# Tuning a minibinder for a DUF4258 protein

The target is a DUF4258 domain-containing protein from Alphaproteobacteria.

Target sequence: MKSNDPWLPNVATDKLRAIARDPKFTIAYKLHAKERLAERNLIASDVLYALKYGFVYEQAIPATRQGFFRYRVECKTPNSGSRAIGVVVIPNHVGCYMKIVTVMWIDEFERRDGSIIGE

Starting binder: SPEVRREADKIIDKGERYLAAGPISKRQRLSVIYDFYELIPDPNLDSSLFKYTDAMLYYPGKFEKYFNELKRKLLQ

Backbone model:
Amino acid sequence: MKSNDPWLPNVATDKLRAIARDPKFTIAYKLHAKERLAERNLIASDVLYALKYGFVYEQAIPATRQGFFRYRVECKTPNSGSRAIGVVVIPNHVGCYMKIVTVMWIDEFERRDGSIIGE
Amino acid sequence: SPEVRREADKIIDKGERYLAAGPISKRQRLSVIYDFYELIPDPNLDSSLFKYTDAMLYYPGKFEKYFNELKRKLLQ
């Protein structure tokens, strides 16, 4: 009924994978997202891999455009070694595309640096 | 860059409201952070915009510090 509600993480995992595997799928990269990949010695194929094989664990966050939502896909990829990357995306299910907002190392994202316990 | 300025003001207002309401949650921090990543680049903004945004992402205990530093940059 409410087709514009955000997906729960397990549903988002399946939906993003389905979009990424559709022959009509396209990706829109923000320029800075490409810089984030280069800084990490990652390439576009790592992003595609993460979208096809990765997982969403966290609740969606509304995007600035009403009716759209942000998801973070987490994955170890061919060039990431033992480190998982995070890819923040805004899917457009009807248009069969995704906008890549940013890319991160998951281990840097939730590092404890004195904010809760320890540093 | 009037459109970028208006969008930046909205993001700043949201972050200030969250900080004023009490301890900022992970979802509230991420909402502000991802809004800044989506901000359309302006010729008057420099690449350090994204470094401050990265800092807010990587150092959640220092979110307010880096949010205020980014706010000062955007007022230039």

All structures here are modelled, and every binding outcome is predicted from them, not measured.

## 1. Lys26Arg and Lys65Phe

What happens when two binder lysines become arginine in helix 2 and phenylalanine in helix 4?

Result: A predicted gain, and both mutations carry forward. Arg26 keeps the lysine's contacts with target Glu58 and Phe109 and adds a salt bridge to Glu110, despite lying near the target's positive Arg72. Position 65 has no lasting target contact either way. The new bridge may help, but this step does not separate the mutations.

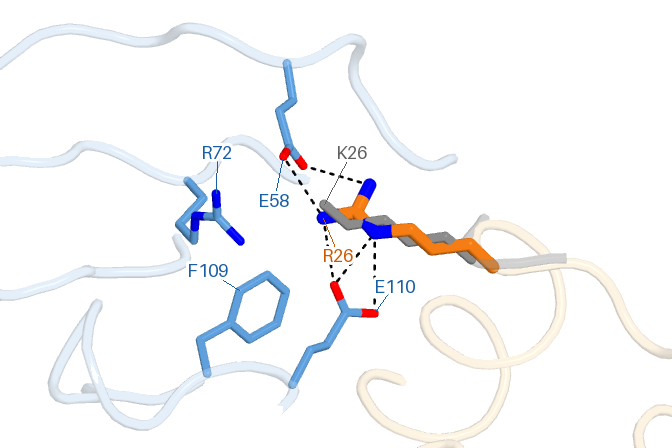
Lys26Arg (old side chain gray, new orange) with target Glu58, Arg72, Phe109 and Glu110 (blue). Each close-up shows one of several predicted models, with close polar atoms joined by dashes; only those that persist from model to model count as bonds in the text.

## 2. Tyr59Glu

How does an acid fare in place of this binder loop tyrosine?

Result: The predicted loss is large. Tyr59 only grazes target Asp113, yet with glutamate the binder cannot be placed reliably. Repulsion between the two acids is a possible cause.

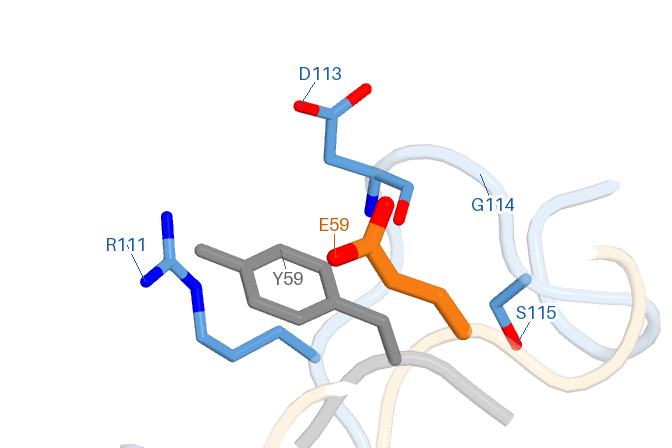
Tyr59Glu, laid onto the earlier pose, near target Arg111 and Asp113.

## 3. Leu57Met and Glu64Arg

What follows from methionine in helix 3 and a charge reversal in helix 4?

Result: The pair brings a predicted loss. Like leucine, Met57 rests against target Met104 and Phe109, while position 64 stays off the interface. Elsewhere, binder Arg26 and Glu38 lose their packing against target Phe109 and Val101, respectively, suggesting a subtly altered fit.

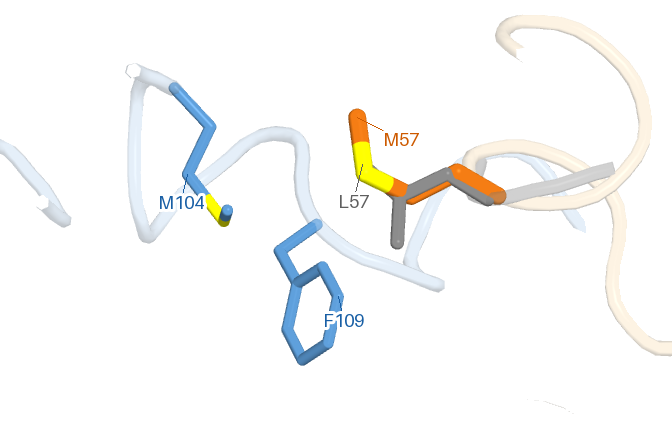
Leu57Met beside target Met104 and Phe109.

## 4. Arg27Gln and Tyr37Trp

Suppose helix 2 gives up a positive charge and takes a bigger ring?

Result: A large predicted loss. Gln27 lacks the arginine's hydrogen bond to the backbone of target Ala60. Trp37 reaches target His32 as well as Thr102, and other contacts appear, but binder Glu38 and Leu57 slip off target Val101 and Met104. The new contacts apparently cannot replace the old.

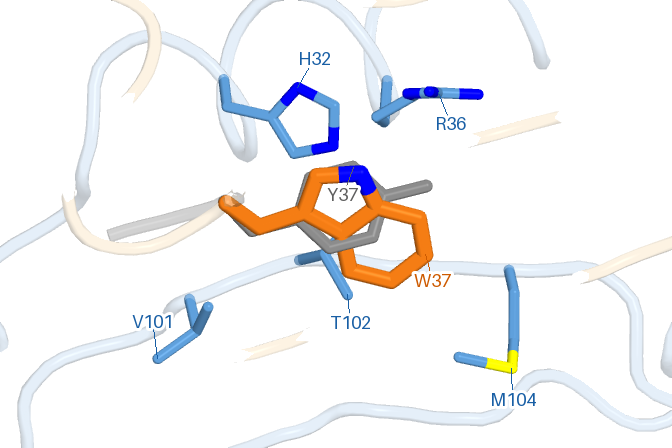
Tyr37Trp among target His32, Val101, Thr102 and Met104.

## 5. Asp35Trp

What if a small acid on helix 2 becomes a large aromatic?

Result: This gives a large predicted loss. Asp35 lies against target Thr64 and pairs with Arg70, whereas the variant has no dependable pose. Both the missing charge and the added bulk could be responsible.

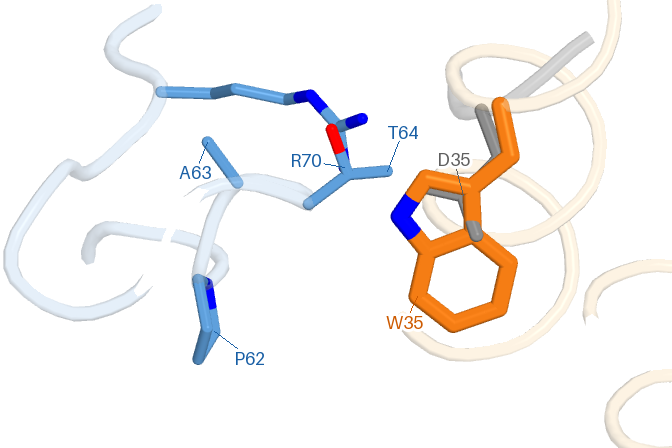
Asp35Trp, overlaid on the earlier pose, with target Thr64 and Arg70.

## 6. Arg27Ile and Phe50Ile

How do branched, nonpolar side chains do in helices 2 and 3?

Result: A loss is predicted. Ile27 leans on target Gln59 but cannot make the arginine's hydrogen bond to Ala60. Ile50 only brushes target His32, where the phenyl ring packed. Binder Ile40 now meets that histidine, but seemingly does not compensate.

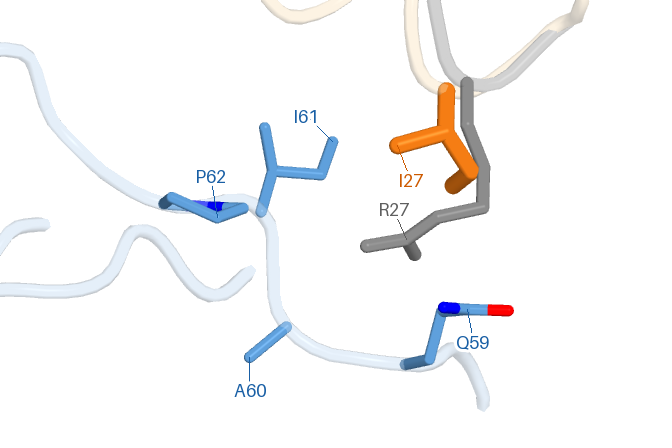
Arg27Ile alongside target Gln59, Ala60 and Ile61.

## 7. Arg29Leu and Glu38Gln

What comes of neutralizing two opposite charges on helix 2?

Result: A large predicted loss follows. In the best design so far, Arg29 forms a salt bridge with target Glu110, and Glu38 with target Arg70. Neither replacement can do so, which may explain why the variant's placement is uncertain.

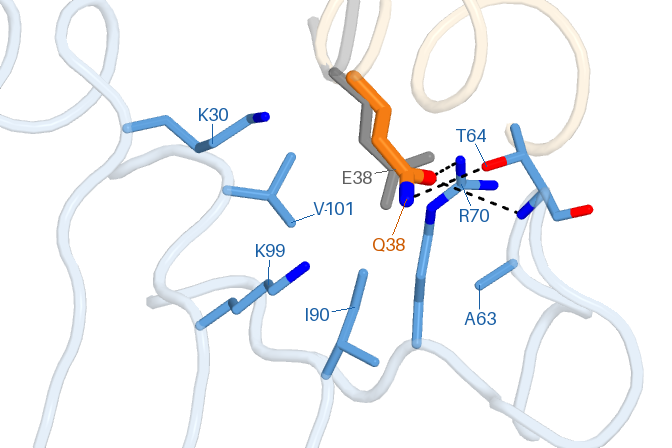
Glu38Gln with target Thr64, Arg70, Lys99 and Val101.

## 8. Tyr58Lys

Can lysine stand in for this helix 3 tyrosine?

Result: The mutation yields a predicted loss. Tyr58 hydrogen-bonds to target Arg40 and packs against Glu108 and Phe109, while Lys58 merely skims Glu108. A flexible, positive chain seems a poor substitute for a ring bonded to arginine.

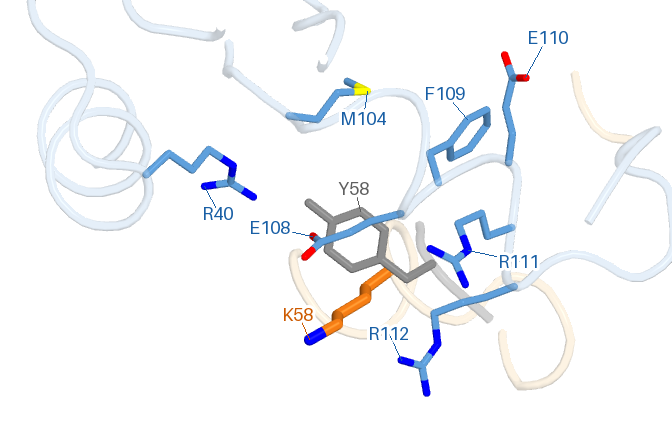
Tyr58Lys near target Arg40, Glu108 and Phe109.

## 9. Phe50Thr and Asp54Trp

What if helix 3 drops one ring and acquires another a turn later?

Result: The predicted loss is large, and no reliable pose emerges. The mutations remove the ring that sits on target His32 and the acid that pairs with target Arg36. Either could matter.

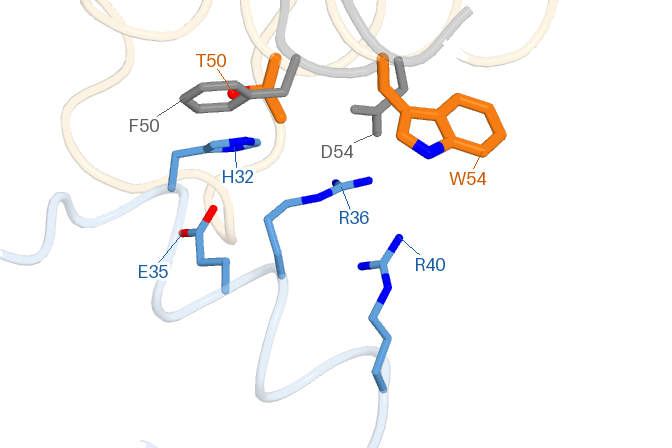
Phe50Thr and Asp54Trp, laid onto the earlier pose, with target His32, Arg36 and Arg40.

## 10. Tyr34Trp

How does the interface respond to a larger aromatic midway along helix 2?

Result: With a large predicted loss. Tyr34 nestles against target Ile61, Arg70 and Val88. The variant adopts a different pose, with Trp34 on target Cys75, Lys76 and Ala84, suggesting that the original site cannot accommodate an indole.

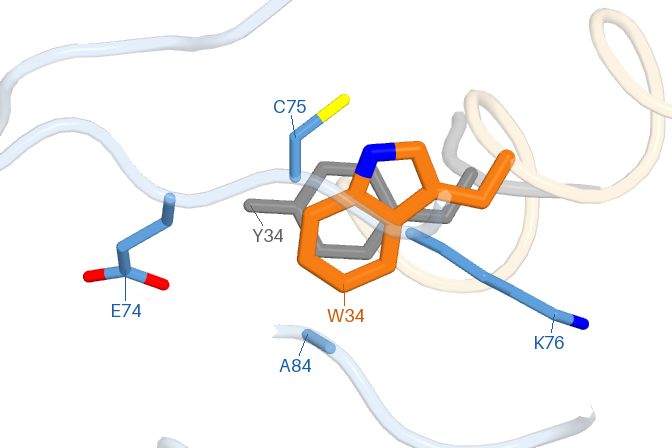
Tyr34Trp, with the old binder laid onto the new pose, near target Cys75, Lys76 and Ala84.

## 11. Pro41Asp

What does aspartate do in place of proline at the end of helix 2?

Result: A large predicted gain, so Asp41 joins the best design so far. It keeps proline's contact with target Lys30 and adds a hydrogen bond to the backbone of Leu31. Binder Tyr34, Ser47 and Phe50 gain packing, although Glu38 and Tyr58 lose their hydrogen bonds to target Thr64 and Arg40. An acid that accepts a backbone hydrogen bond beside a lysine plausibly anchors this end of the helix.

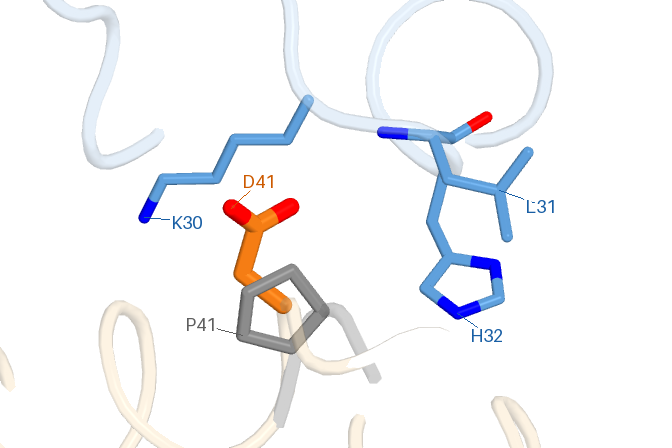
Pro41Asp beside target Lys30, Leu31 and His32.

## 12. Tyr37Phe

What changes when this helix 2 ring sheds its hydroxyl?

Result: The step produces a large predicted loss. Tyr37 now hydrogen-bonds with target Lys30, a bond involving backbone, and lies against Arg36, Val101 and Thr102. Phe37 retains only Thr102, so the hydroxyl probably helps seat the ring.

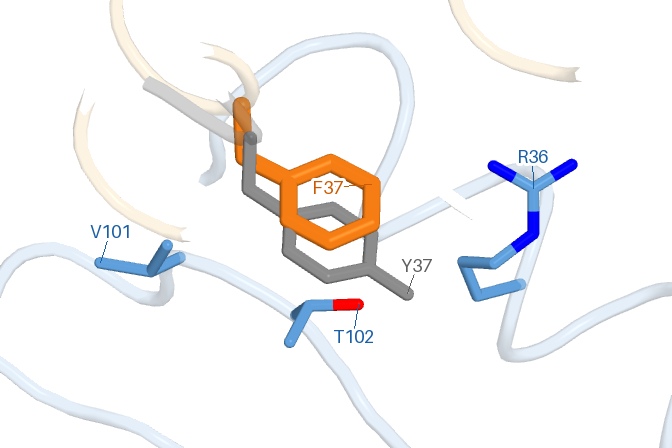
Tyr37Phe with target Arg36, Val101 and Thr102.

## 13. Arg26Glu and Tyr59Gln

How does a charge reversal in helix 2 combine with an amide in the loop?

Result: Together they give a predicted loss. Glu26 pairs with target Arg112, replacing the arginine's bridges to Glu58 and Glu110. Gln59 gives up the tyrosine's packing on target Arg112 and Asp113, and binder Arg29 loses its bridge to target Glu110. The hold on this target loop appears to loosen.

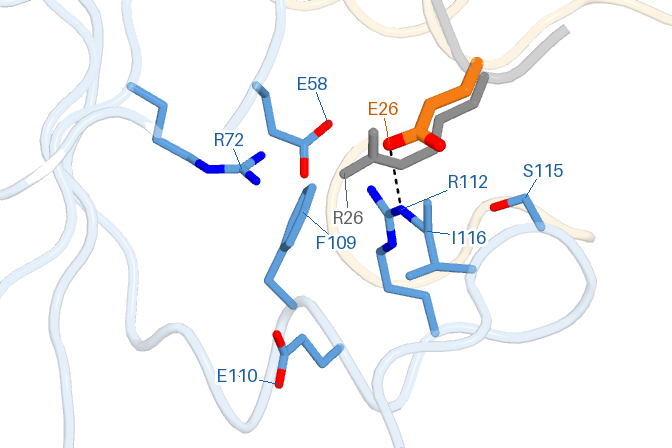
Arg26Glu among target Glu58, Glu110 and Arg112.

## 14. Glu38Lys and Asp42Trp

What if two acids, in helix 2 and the following loop, become lysine and tryptophan?

Result: A large predicted loss, with no trustworthy placement. Glu38 bridges target Arg70 and Lys99, which would probably repel a lysine. Asp42 hardly meets target His32, though tryptophan there may also contribute.

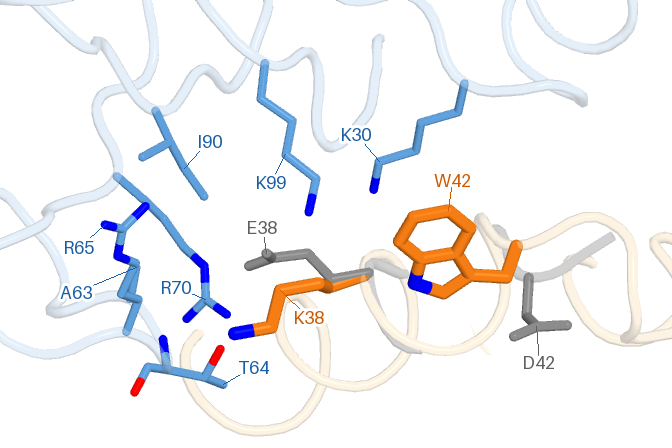
Glu38Lys and Asp42Trp, overlaid on the earlier pose, with target Lys30, Arg70 and Lys99.

## 15. Glu38Arg and Tyr58Phe

How does arginine at position 38 fare alongside phenylalanine in helix 3?

Result: Again the predicted loss is large and the pose unresolved. Arginine would likewise face target Arg70 and Lys99. Phe58 could in principle keep the tyrosine's packing around target Met104 and Phe109, but its own effect is unknown.

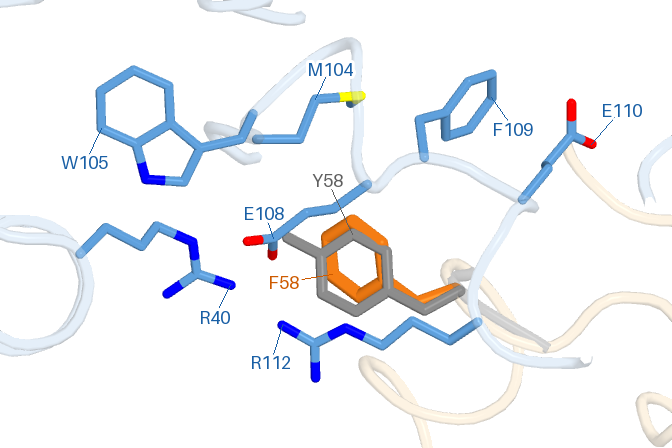
Tyr58Phe, laid onto the earlier pose, near target Met104, Glu108 and Phe109.

## 16. Tyr58Lys

What does the mutation from step 8 do with binder Asp41 present?

Result: Predicted binding is essentially unchanged, and Tyr58 stays. Lys58 keeps only target Phe109, giving up Met104, Glu108, Arg111 and Arg112, so the contacts do not readily explain the tie. Perhaps the tyrosine matters less without its hydrogen bond to target Arg40, lost in step 11.

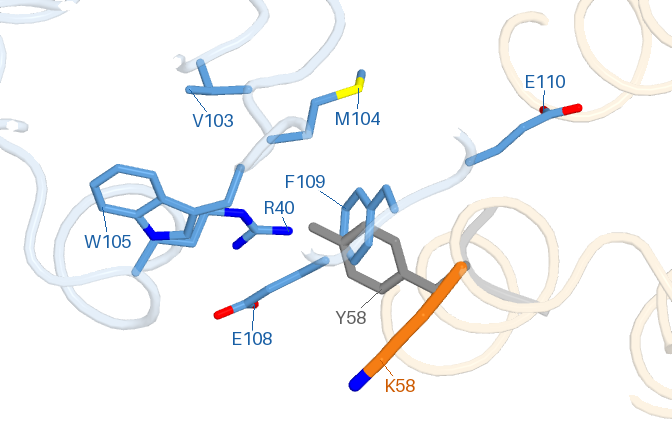
Tyr58Lys with target Arg40, Met104, Glu108 and Phe109.

## What this target wants

The best design overall carries Lys26Arg, Pro41Asp and Lys65Phe. It shows a large predicted gain over the start, with a confidently modelled interface.

Final binder: SPEVRREADKIIDKGERYLAAGPISRRQRLSVIYDFYELIDDPNLDSSLFKYTDAMLYYPGKFEFYFNELKRKLLQ

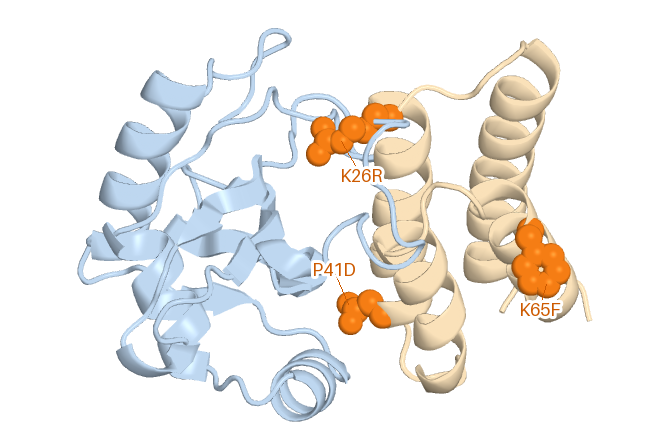
The final complex, with the target pale blue, the binder pale orange and the mutated side chains as orange spheres.

The predictions favor a helix 2 that complements the target's charges. Arginines at binder positions 26 and 29 meet the acidic patch of target Glu58 and Glu110, while acids at 35 and 38 meet the basic patch of target Arg70 and Lys99. Binder Arg27 and Asp41 hydrogen-bond to target backbone. Between them, Leu30, Tyr34 and Tyr37 cover the surface around target Ile61, Val88 and Val101.

On helix 3, the favored design keeps an aromatic at 50 against target His32, an acid at 54 for target Arg36 and Arg40, and leucine at 57 on target Met104 and Phe109. Binder Tyr58 and Tyr59 engage the target loop around Arg112, although the value of Tyr58 depends on context.

The predictions argue against enlarging binder Tyr34, removing the hydroxyl of Tyr37, replacing Asp35 with a bulky ring or putting an acid at 59. Neutralizing or reversing Glu38 also looks unfavorable, though that evidence comes only from paired mutations.